The target was PrtN, a pyocin activator protein from Vibrio. Its site combined strands, loops and parts of helices, presenting hydrophobic side chains among polar and charged ones. Every structure and outcome described here was computed rather than measured.

The target sequence, possibly a single domain of the protein, was: MNTQYALHAVFGSPVVKLSEISEQYFGMKYATAKGKVSANEFPIPTFRLHEETETNKGTKAPLFVSIDDLAFYIDRKQAEAKREWESVYGKFGHH

The starting minibinder, of 63 residues, was: SSLLNSGSSTRWQRALRLLFRWARENARAGNAERAQKARSIIYEYSGDPELLRRLGEEVMREQ

Here is the predicted structure of the unmutated complex.
């Protein structure tokens, strides 16, 4: 089962609120994740569902991520962890 | 550059089109709860009813 398929099944939507996933997938509270978004430091794209202008900067409208981007992020982190694990434990074996 | 520059203005519209397509495909497949969830996200968090009408019509015209 691929990551995109699994996440679509879990969330039942092509997008998900950042607040719903910031702790589980990024290890940070939503307030911290919002701060990283504002500083252009969050590792995947986020968006609201309306045009953001000077007059609506202070809205409480939620930030979203796409399931496709979240899945890609998870796959990248998994591949990185696997390579790191293999460099420690697999350096003399066949894989 | 910021996610809220010119790219961000097209990104939020792409996200709305994605939600409308998801609602359409799930309704066609008989997944009414998924379709309704997508519609509720669209109408709760978007602030421009005329744009929503245009995007919904655009998606309905796709093959």
């Amino acid at each position: 089962m691929n990551t995109q398929y699994a996440l679509h099944a879990v969330f039942g939507s092509p997008v998900v609120k950042l607040s719903e996933i910031s702790e589980q997938y990024f290890g940070m509270k939503y307030a911290t994740a919002k701060g990283k978004v504002s500083a252009n430091e969050f590792p995947i794209p986020t968006f609201r569902l309306h045009e953001e202008t000077e007059t609506n900067k202070g809205t409480k409208a939620p930030l979203f991520v796409s399931i496709d981007d979240l899945a890609f992020y998870i796959d990248r982190k998994q591949a990185e962890a696997k390579r790191e694990w293999e460099s420690v434990y697999g350096k003399f074996g066949h894989h | 550059s910021s996610l809220l520059n010119s790219g961000s203005s097209t990104r939020w519209q792409r996200a709305l089109r994605l939600l409308f397509r998801w609602a359409r495909e799930n309704a066609r497949a008989g997944n009414a709860e998924r379709a309704q969830k997508a519609r509720s996200i669209i109408y709760e968090y978007s602030g421009d009813p005329e744009l929503l009408r245009r995007l919904g019509e655009e998606v309905m015209r796709e093959q």

The binder's first helix lay against two target loops, one around P14 and one spanning F47 to E51. Its second helix reached the target's backbone at H8 and F11 and the strand residues K17 and F64. Each variant was made from the best design so far and compared with it. Below, swapped residues belong to the binder and their contact partners to the target.

The first variant combined A15G, at a first-helix alanine resting on F47, with L52A, at a third-helix leucine without lasting target contact. It came out ahead in the prediction, and both swaps were kept. G15 only grazed F47 and L49. Binder I41 gained contact with V15, while R34 lost G12 and Y45 lost L49. Removing a methyl group may have let the helix settle differently, although neither swap was tested alone.

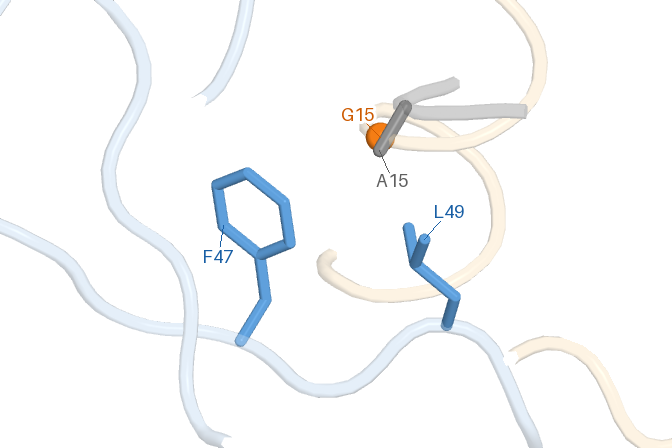
A15G is shown near target F47 and L49, with the old side chain gray, the new one orange and target residues blue. Each close-up shows one of several predicted models, with close polar atoms joined by dashes; the text goes by what most predictions agree on, which may be fewer bonds.

W12Y, L16S and L18V changed three first-helix residues: W12 had lain against L49, H50 and E51, L16 against L49, and L18 against P14. The prediction put this variant far behind, with no reliable placement on the target. All three side chains became smaller, so lost hydrophobic surface was a plausible cause.

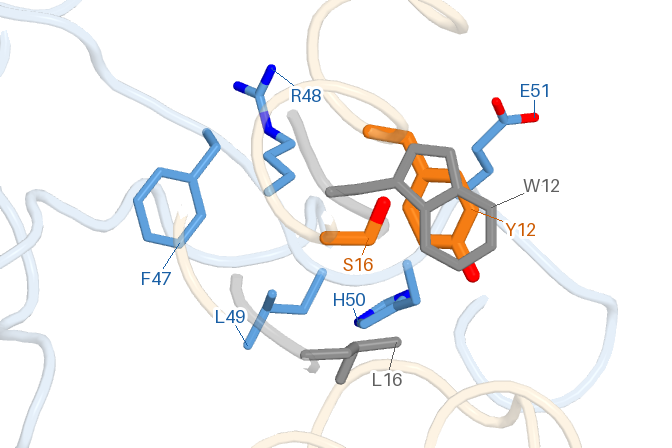
W12Y and L16S are shown beside target residues F47 to E51.

G15L and W22Y altered the glycine near F47 and L49 and the first-helix tryptophan covering H8, G12, S13 and P14. This pair came out far behind, and its binding arrangement was uncertain. Leucine may have crowded the target loop, while tyrosine offered less ring surface than tryptophan.

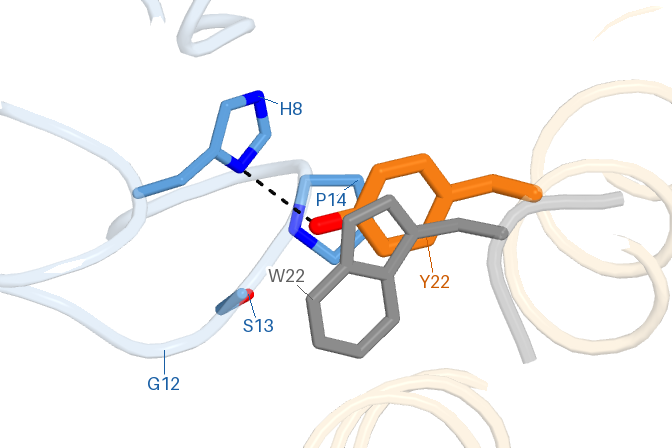
W22Y appears with target H8, G12, S13 and P14.

R11E reversed the charge of a first-helix residue that brushed T46 and F47, and S46L replaced a loop serine touching L49. The variant fell far behind in the prediction. With no dependable model of the complex, contacts could not show whether the new charge or the extra bulk was responsible.

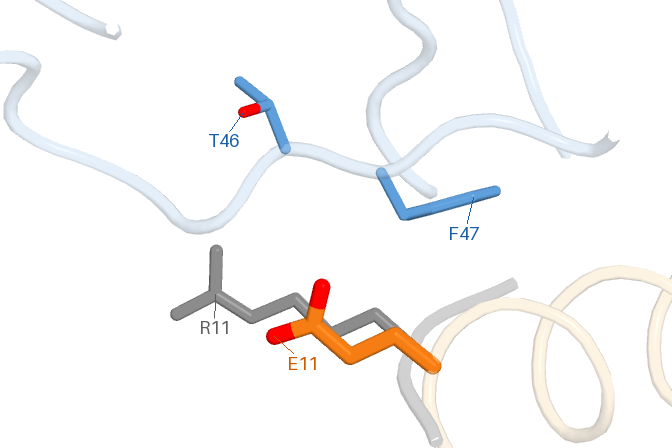
R11E is drawn next to target T46 and F47.

R11K, L16P, L18A and R34K came together. R11 had skimmed T46 and F47, the leucines had met L49 and P14, and second-helix R34 had hydrogen-bonded to the backbone of H8. The result lay far behind, without a convincing docked position. Proline lacks the amide hydrogen needed for helical hydrogen bonding and may have distorted the first helix, though it was not tested separately.

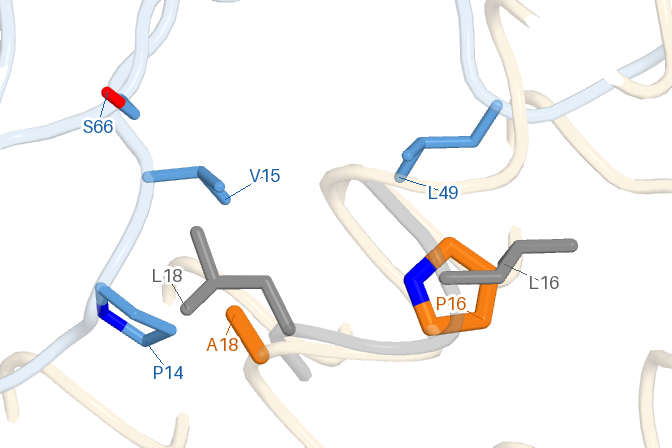
L18A and L16P are overlaid on the earlier pose, near target P14, V15, L49 and S66.

W12K replaced the ring lying along L49, H50 and E51, while G15Y introduced a ring where glycine approached F47 and L49. In the prediction these swaps came out far behind, leaving the interface unresolved. A flexible, charged lysine probably substituted poorly for a flat ring, and tyrosine may have been too large for position 15.

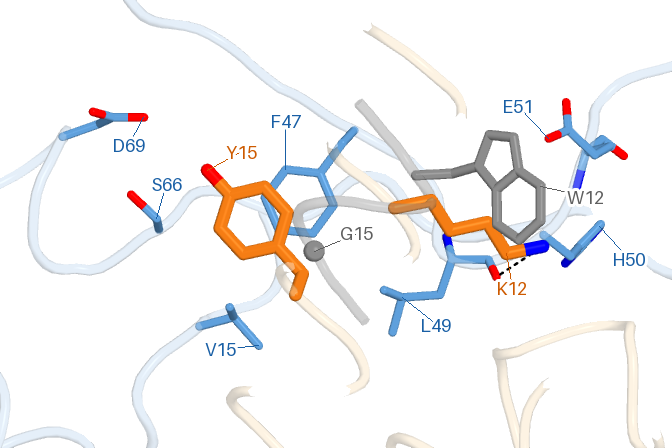
W12K and G15Y are shown with target residues including F47, L49, H50 and E51.

W12Q, L16V, L19G and W22L ran along the first helix. W12 and L16 had shared L49, L19 had bridged P14, V15 and L49, and W22 had covered H8 and the P14 loop. This variant finished far behind and could not be placed with confidence. Shrinking all four residues likely stripped away much of the helix's nonpolar binding face.

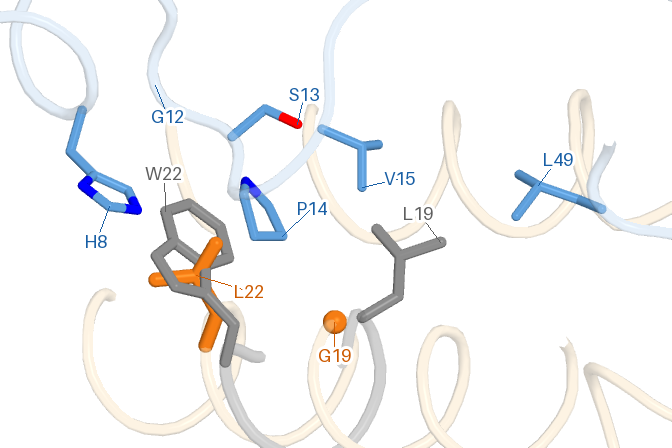
W22L and L19G are superimposed on the earlier pose, beside target H8, P14, V15 and L49.

Another variant paired W12Y, at the tryptophan against L49, H50 and E51, with I42V, at a second-helix residue lacking a steady partner. It came out far behind in the prediction. Y12 kept the same neighbours and binder Y45 regained L49, but L16 lost L49, and R34 and K37 lost their hydrogen bonds to the target backbone. Either the different ring or altered packing within the binder may have shifted both helices.

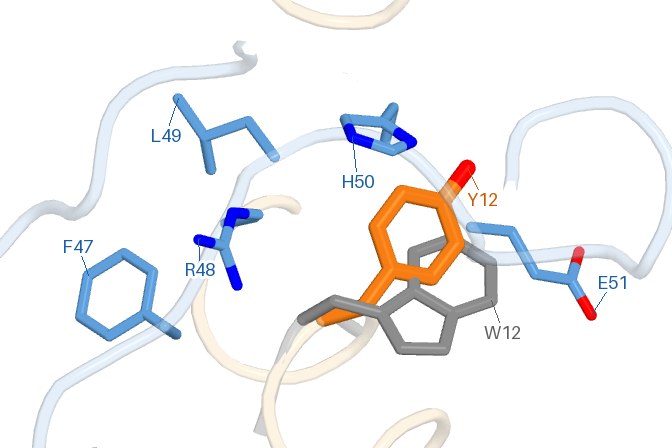
W12Y is seen against target residues F47 to E51.

S6E, W12H, L18I and R39L were made together. W12 had touched L49, H50 and E51, and L18 had touched P14, whereas loop residue S6 and second-helix R39 had no persistent partners. The variant came out ahead in the prediction, and all four swaps were carried forward. H12 and I18 preserved the old contacts, binder R14 formed a salt bridge with D69, and Y45 gained packing against K17 and L49, although W22 lost G12 and I41 lost V15. A small repositioning that paired the opposite charges could explain the gain, but no single swap could be credited.

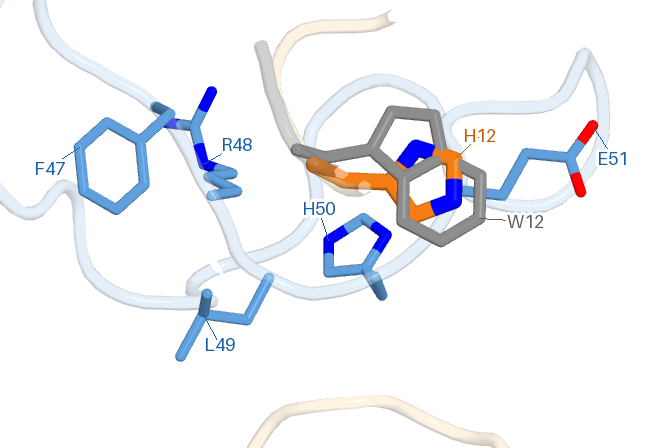
W12H is displayed alongside target residues F47 to E51.

L16N, R34N, K37E and I41Q mainly concerned the second helix. L16 had rested on L49, R34 had grazed H8, A9 and G12, K37 had hydrogen-bonded to the F11 backbone, and I41 had met F64. The prediction left this variant far behind, with no trustworthy pose. Polar amides probably suited the hydrophobic partners poorly, and glutamate could not replace lysine as a hydrogen-bond donor.

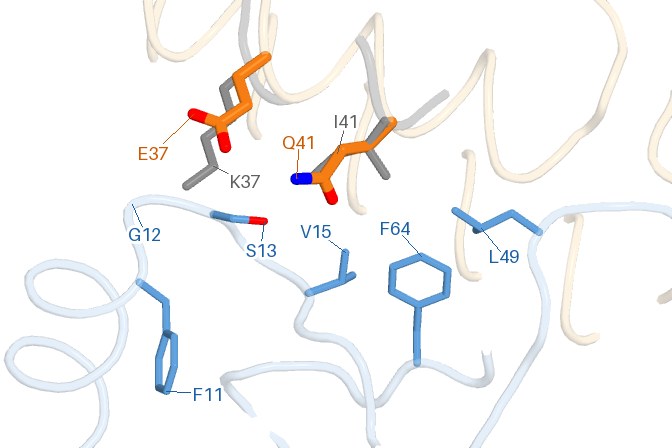
I41Q and K37E are laid onto the earlier pose, near target F11, V15 and F64.

R11W, W22E, I41T and S46H changed residues that had respectively contacted F47, covered H8, S13 and P14, met F64, and skimmed L49 to E51. The combination came out far behind, and no clear complex emerged. Placing a carboxylate where tryptophan had covered proline was one likely cost, since burying a charge sacrifices its hydration.

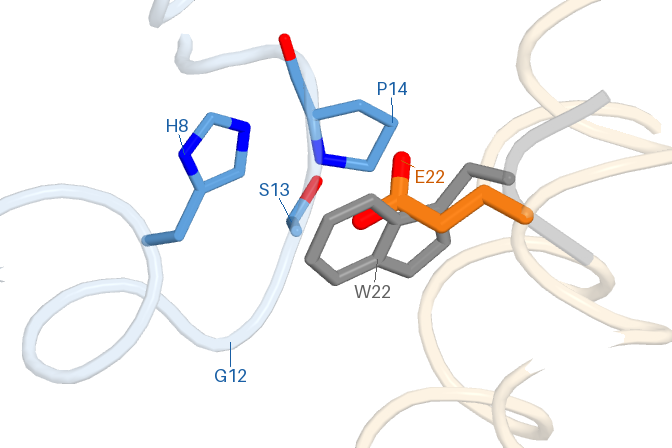
W22E is overlaid on the earlier pose, with target H8, G12, S13 and P14.

H12V, G15Q and W22F replaced the histidine along L49 to E51, the glycine near F47 and L49, and the tryptophan over H8, S13 and P14. Together they landed far behind in the prediction. V12 retained its partners, Q15 pressed against F47, and F22 touched G12, S13 and P14 but not H8. Binder I41 gained V15, yet the R14 salt bridge, the L16 contact with L49 and a backbone hydrogen bond between binder Y45 and target H50 disappeared. Glutamine may have wedged the helix outward, consistent with the other large residues tried at position 15.

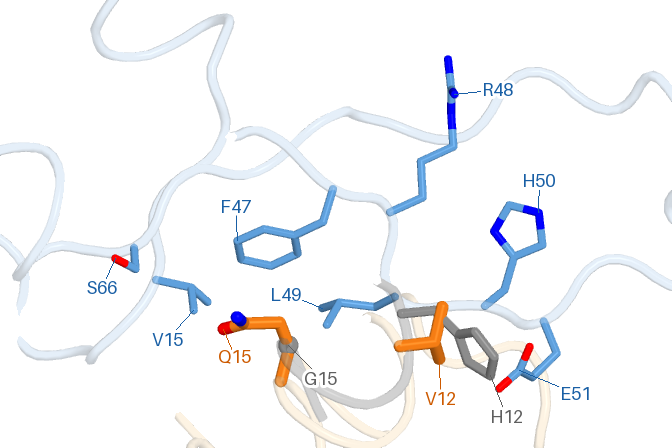
H12V and G15Q appear with target V15, F47 to E51 and S66.

L19I and W22F altered residues that shared P14, while R34S and S46F altered residues lightly touching the H8 region and the L49 loop, respectively. This variant came out far behind and lacked a reliable pose. Although the first two swaps preserved hydrophobic character, their shapes may have fitted poorly, or phenylalanine may have crowded position 46.

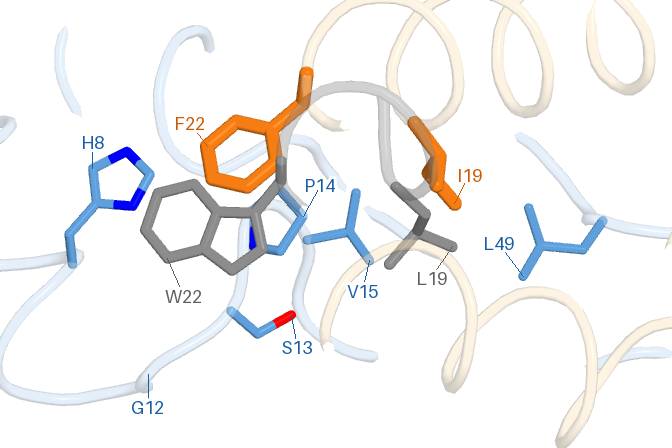
W22F and L19I are drawn with target H8, G12 to V15 and L49.

L16W, L19Y and K37R enlarged the leucine on L49, the leucine spanning P14, V15 and L49, and the lysine bonded to the F11 backbone. The prediction placed the variant far behind without settling on an interface. The aromatic rings plausibly needed more room than the leucines had occupied.

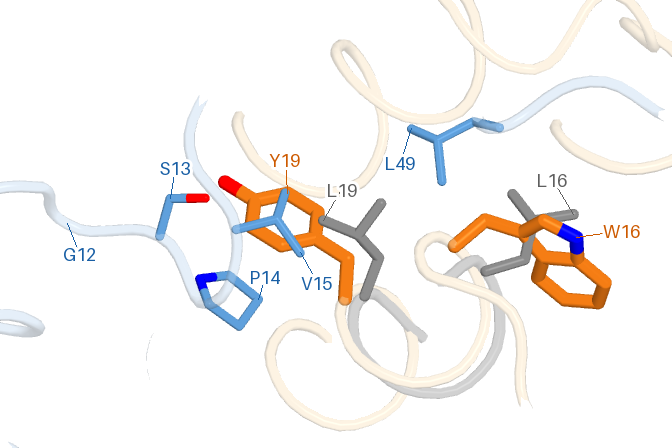
L19Y and L16W are set onto the earlier pose, beside target G12 to V15 and L49.

R11W, R14S and L19V affected the arginine on F47, the arginine paired with D69, and the leucine across P14, V15 and L49. They came out far behind the best design so far. W11 touched F47 and R48, but S14 had no stable partner and V19 no longer reached L49. Binder I18 moved from P14 to F47 and S66, and I41 left F64. The new packing apparently failed to offset the missing salt bridge and hydrophobic contacts.

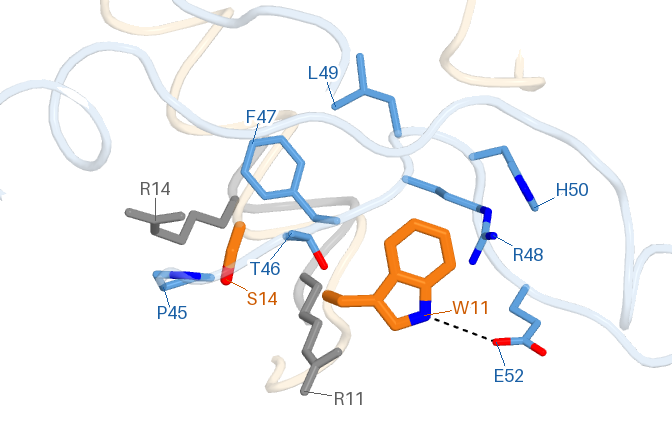
R11W and R14S are shown near target residues P45 to H50.

H12W restored tryptophan at the position facing L49 to E51, accompanied by I18R at the P14 contact and K37R at the F11 hydrogen bond. This variant came out behind in the prediction. W12 kept those partners, and R18 touched P14 and S66 and formed a salt bridge with D68, but R37 merely brushed F11 and G12. Binder R11 and W22 gained contacts, while the R14 salt bridge and the Y45 backbone bond to H50 were lost. The displaced polar interactions may have been worth more than their replacements.

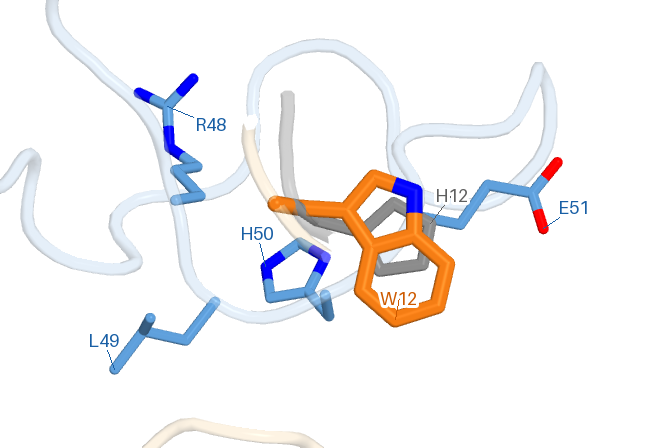
H12W is pictured with target R48, L49, H50 and E51.

H12I and I41V placed branched aliphatic side chains where histidine had met L49 to E51 and isoleucine had met F64. The pair fell behind in the prediction. Both new residues kept their partners, and binder I18 gained F47. Target H50 lost its backbone bond with binder Y45 and bonded to S46 instead, suggesting a less favorable seating of that target loop.

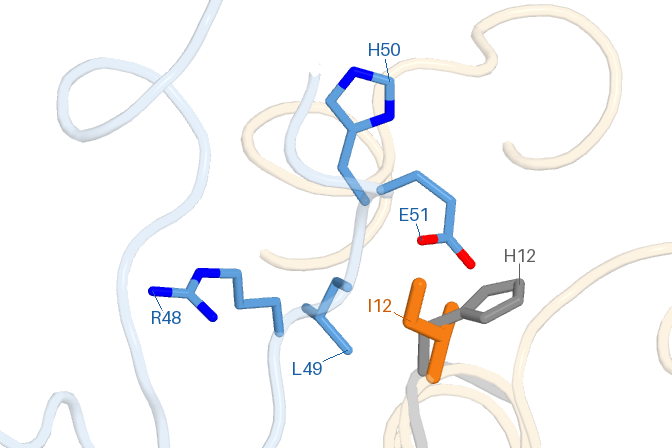
H12I is shown facing target residues R48 to E51.

R14Q, L16K, L19M and R34T replaced the arginine paired with D69, the leucine on L49, the leucine across P14, V15 and L49, and the arginine grazing H8, A9 and G12. The variant came out far behind in the prediction, and its position on the target was uncertain. Neutral glutamine could not form the salt bridge, and lysine probably set an unfavorable charge against L49.

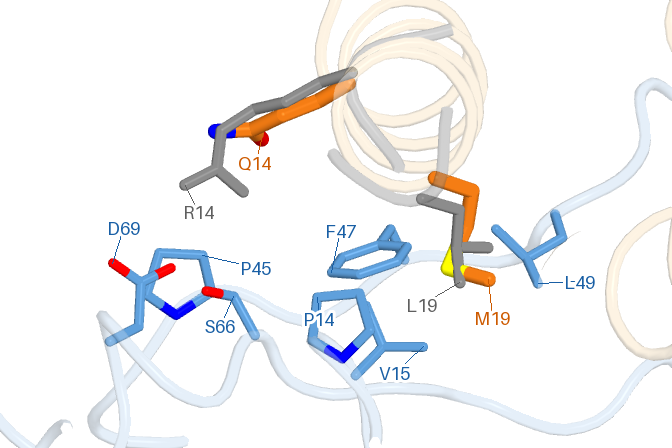
L19M and R14Q are drawn with target residues including P14, V15, L49 and D69.

S2E and G7S changed the binder's N-terminal loop, and Y43R changed its second helix; none of the old residues had steadily touched the target. The variant came out ahead in the prediction, and its swaps were retained. The new residues made no lasting target contact either, so the contacts did not explain the improvement.

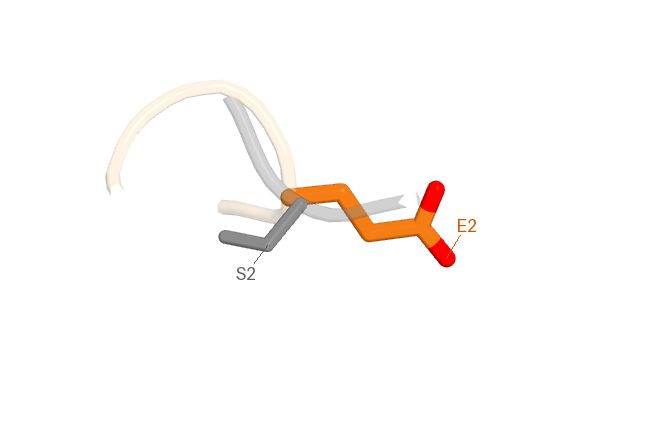
S2E is shown, with no target residue close enough to be drawn.

This last variant was the best design overall, carrying S2E, S6E, G7S, W12H, A15G, L18I, R39L, Y43R and L52A. It came out far ahead of the starting design, with a confidently predicted interface.

Its sequence was: SELLNESSSTRHQRGLRILFRWARENARAGNAERAQKALSIIREYSGDPELARRLGEEVMREQ

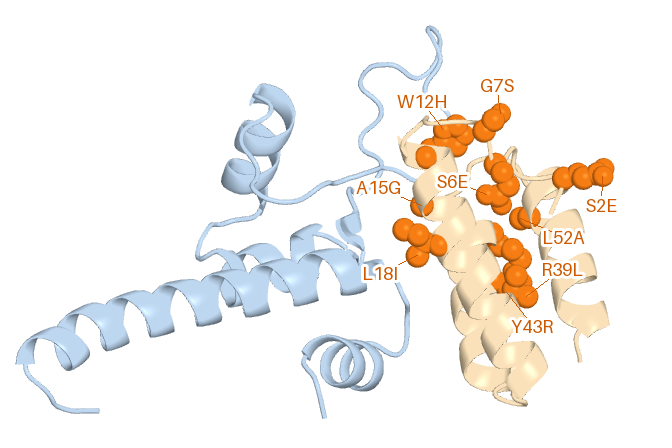
The final complex is shown with the target pale blue, the binder pale orange and the side chains that differ from the start as orange spheres.

Against this target, the predictions favored a first helix with medium-sized aliphatic side chains: L16 on target L49, I18 on P14, and L19 across P14, V15 and L49. Rings flanked them, with H12 along target L49 to E51 and the large W22 over H8, S13 and P14, while glycine left room at position 15 and R14 offered a positive charge to target D69. From the second helix, they favored K37 donating a hydrogen bond to the target's F11 backbone, hydrophobic I41 against F64, and Y45 packing among K17, L49, P62 and F64 while hydrogen-bonding to K17 and the H50 backbone. They disfavored variants with bulk at binder positions 15 or 46, polar residues at 16 or 41, proline in the first helix, or any tested replacement of R14, L16, L19 or W22. Because every variant combined several swaps, these preferences remained inferences from groups of changes.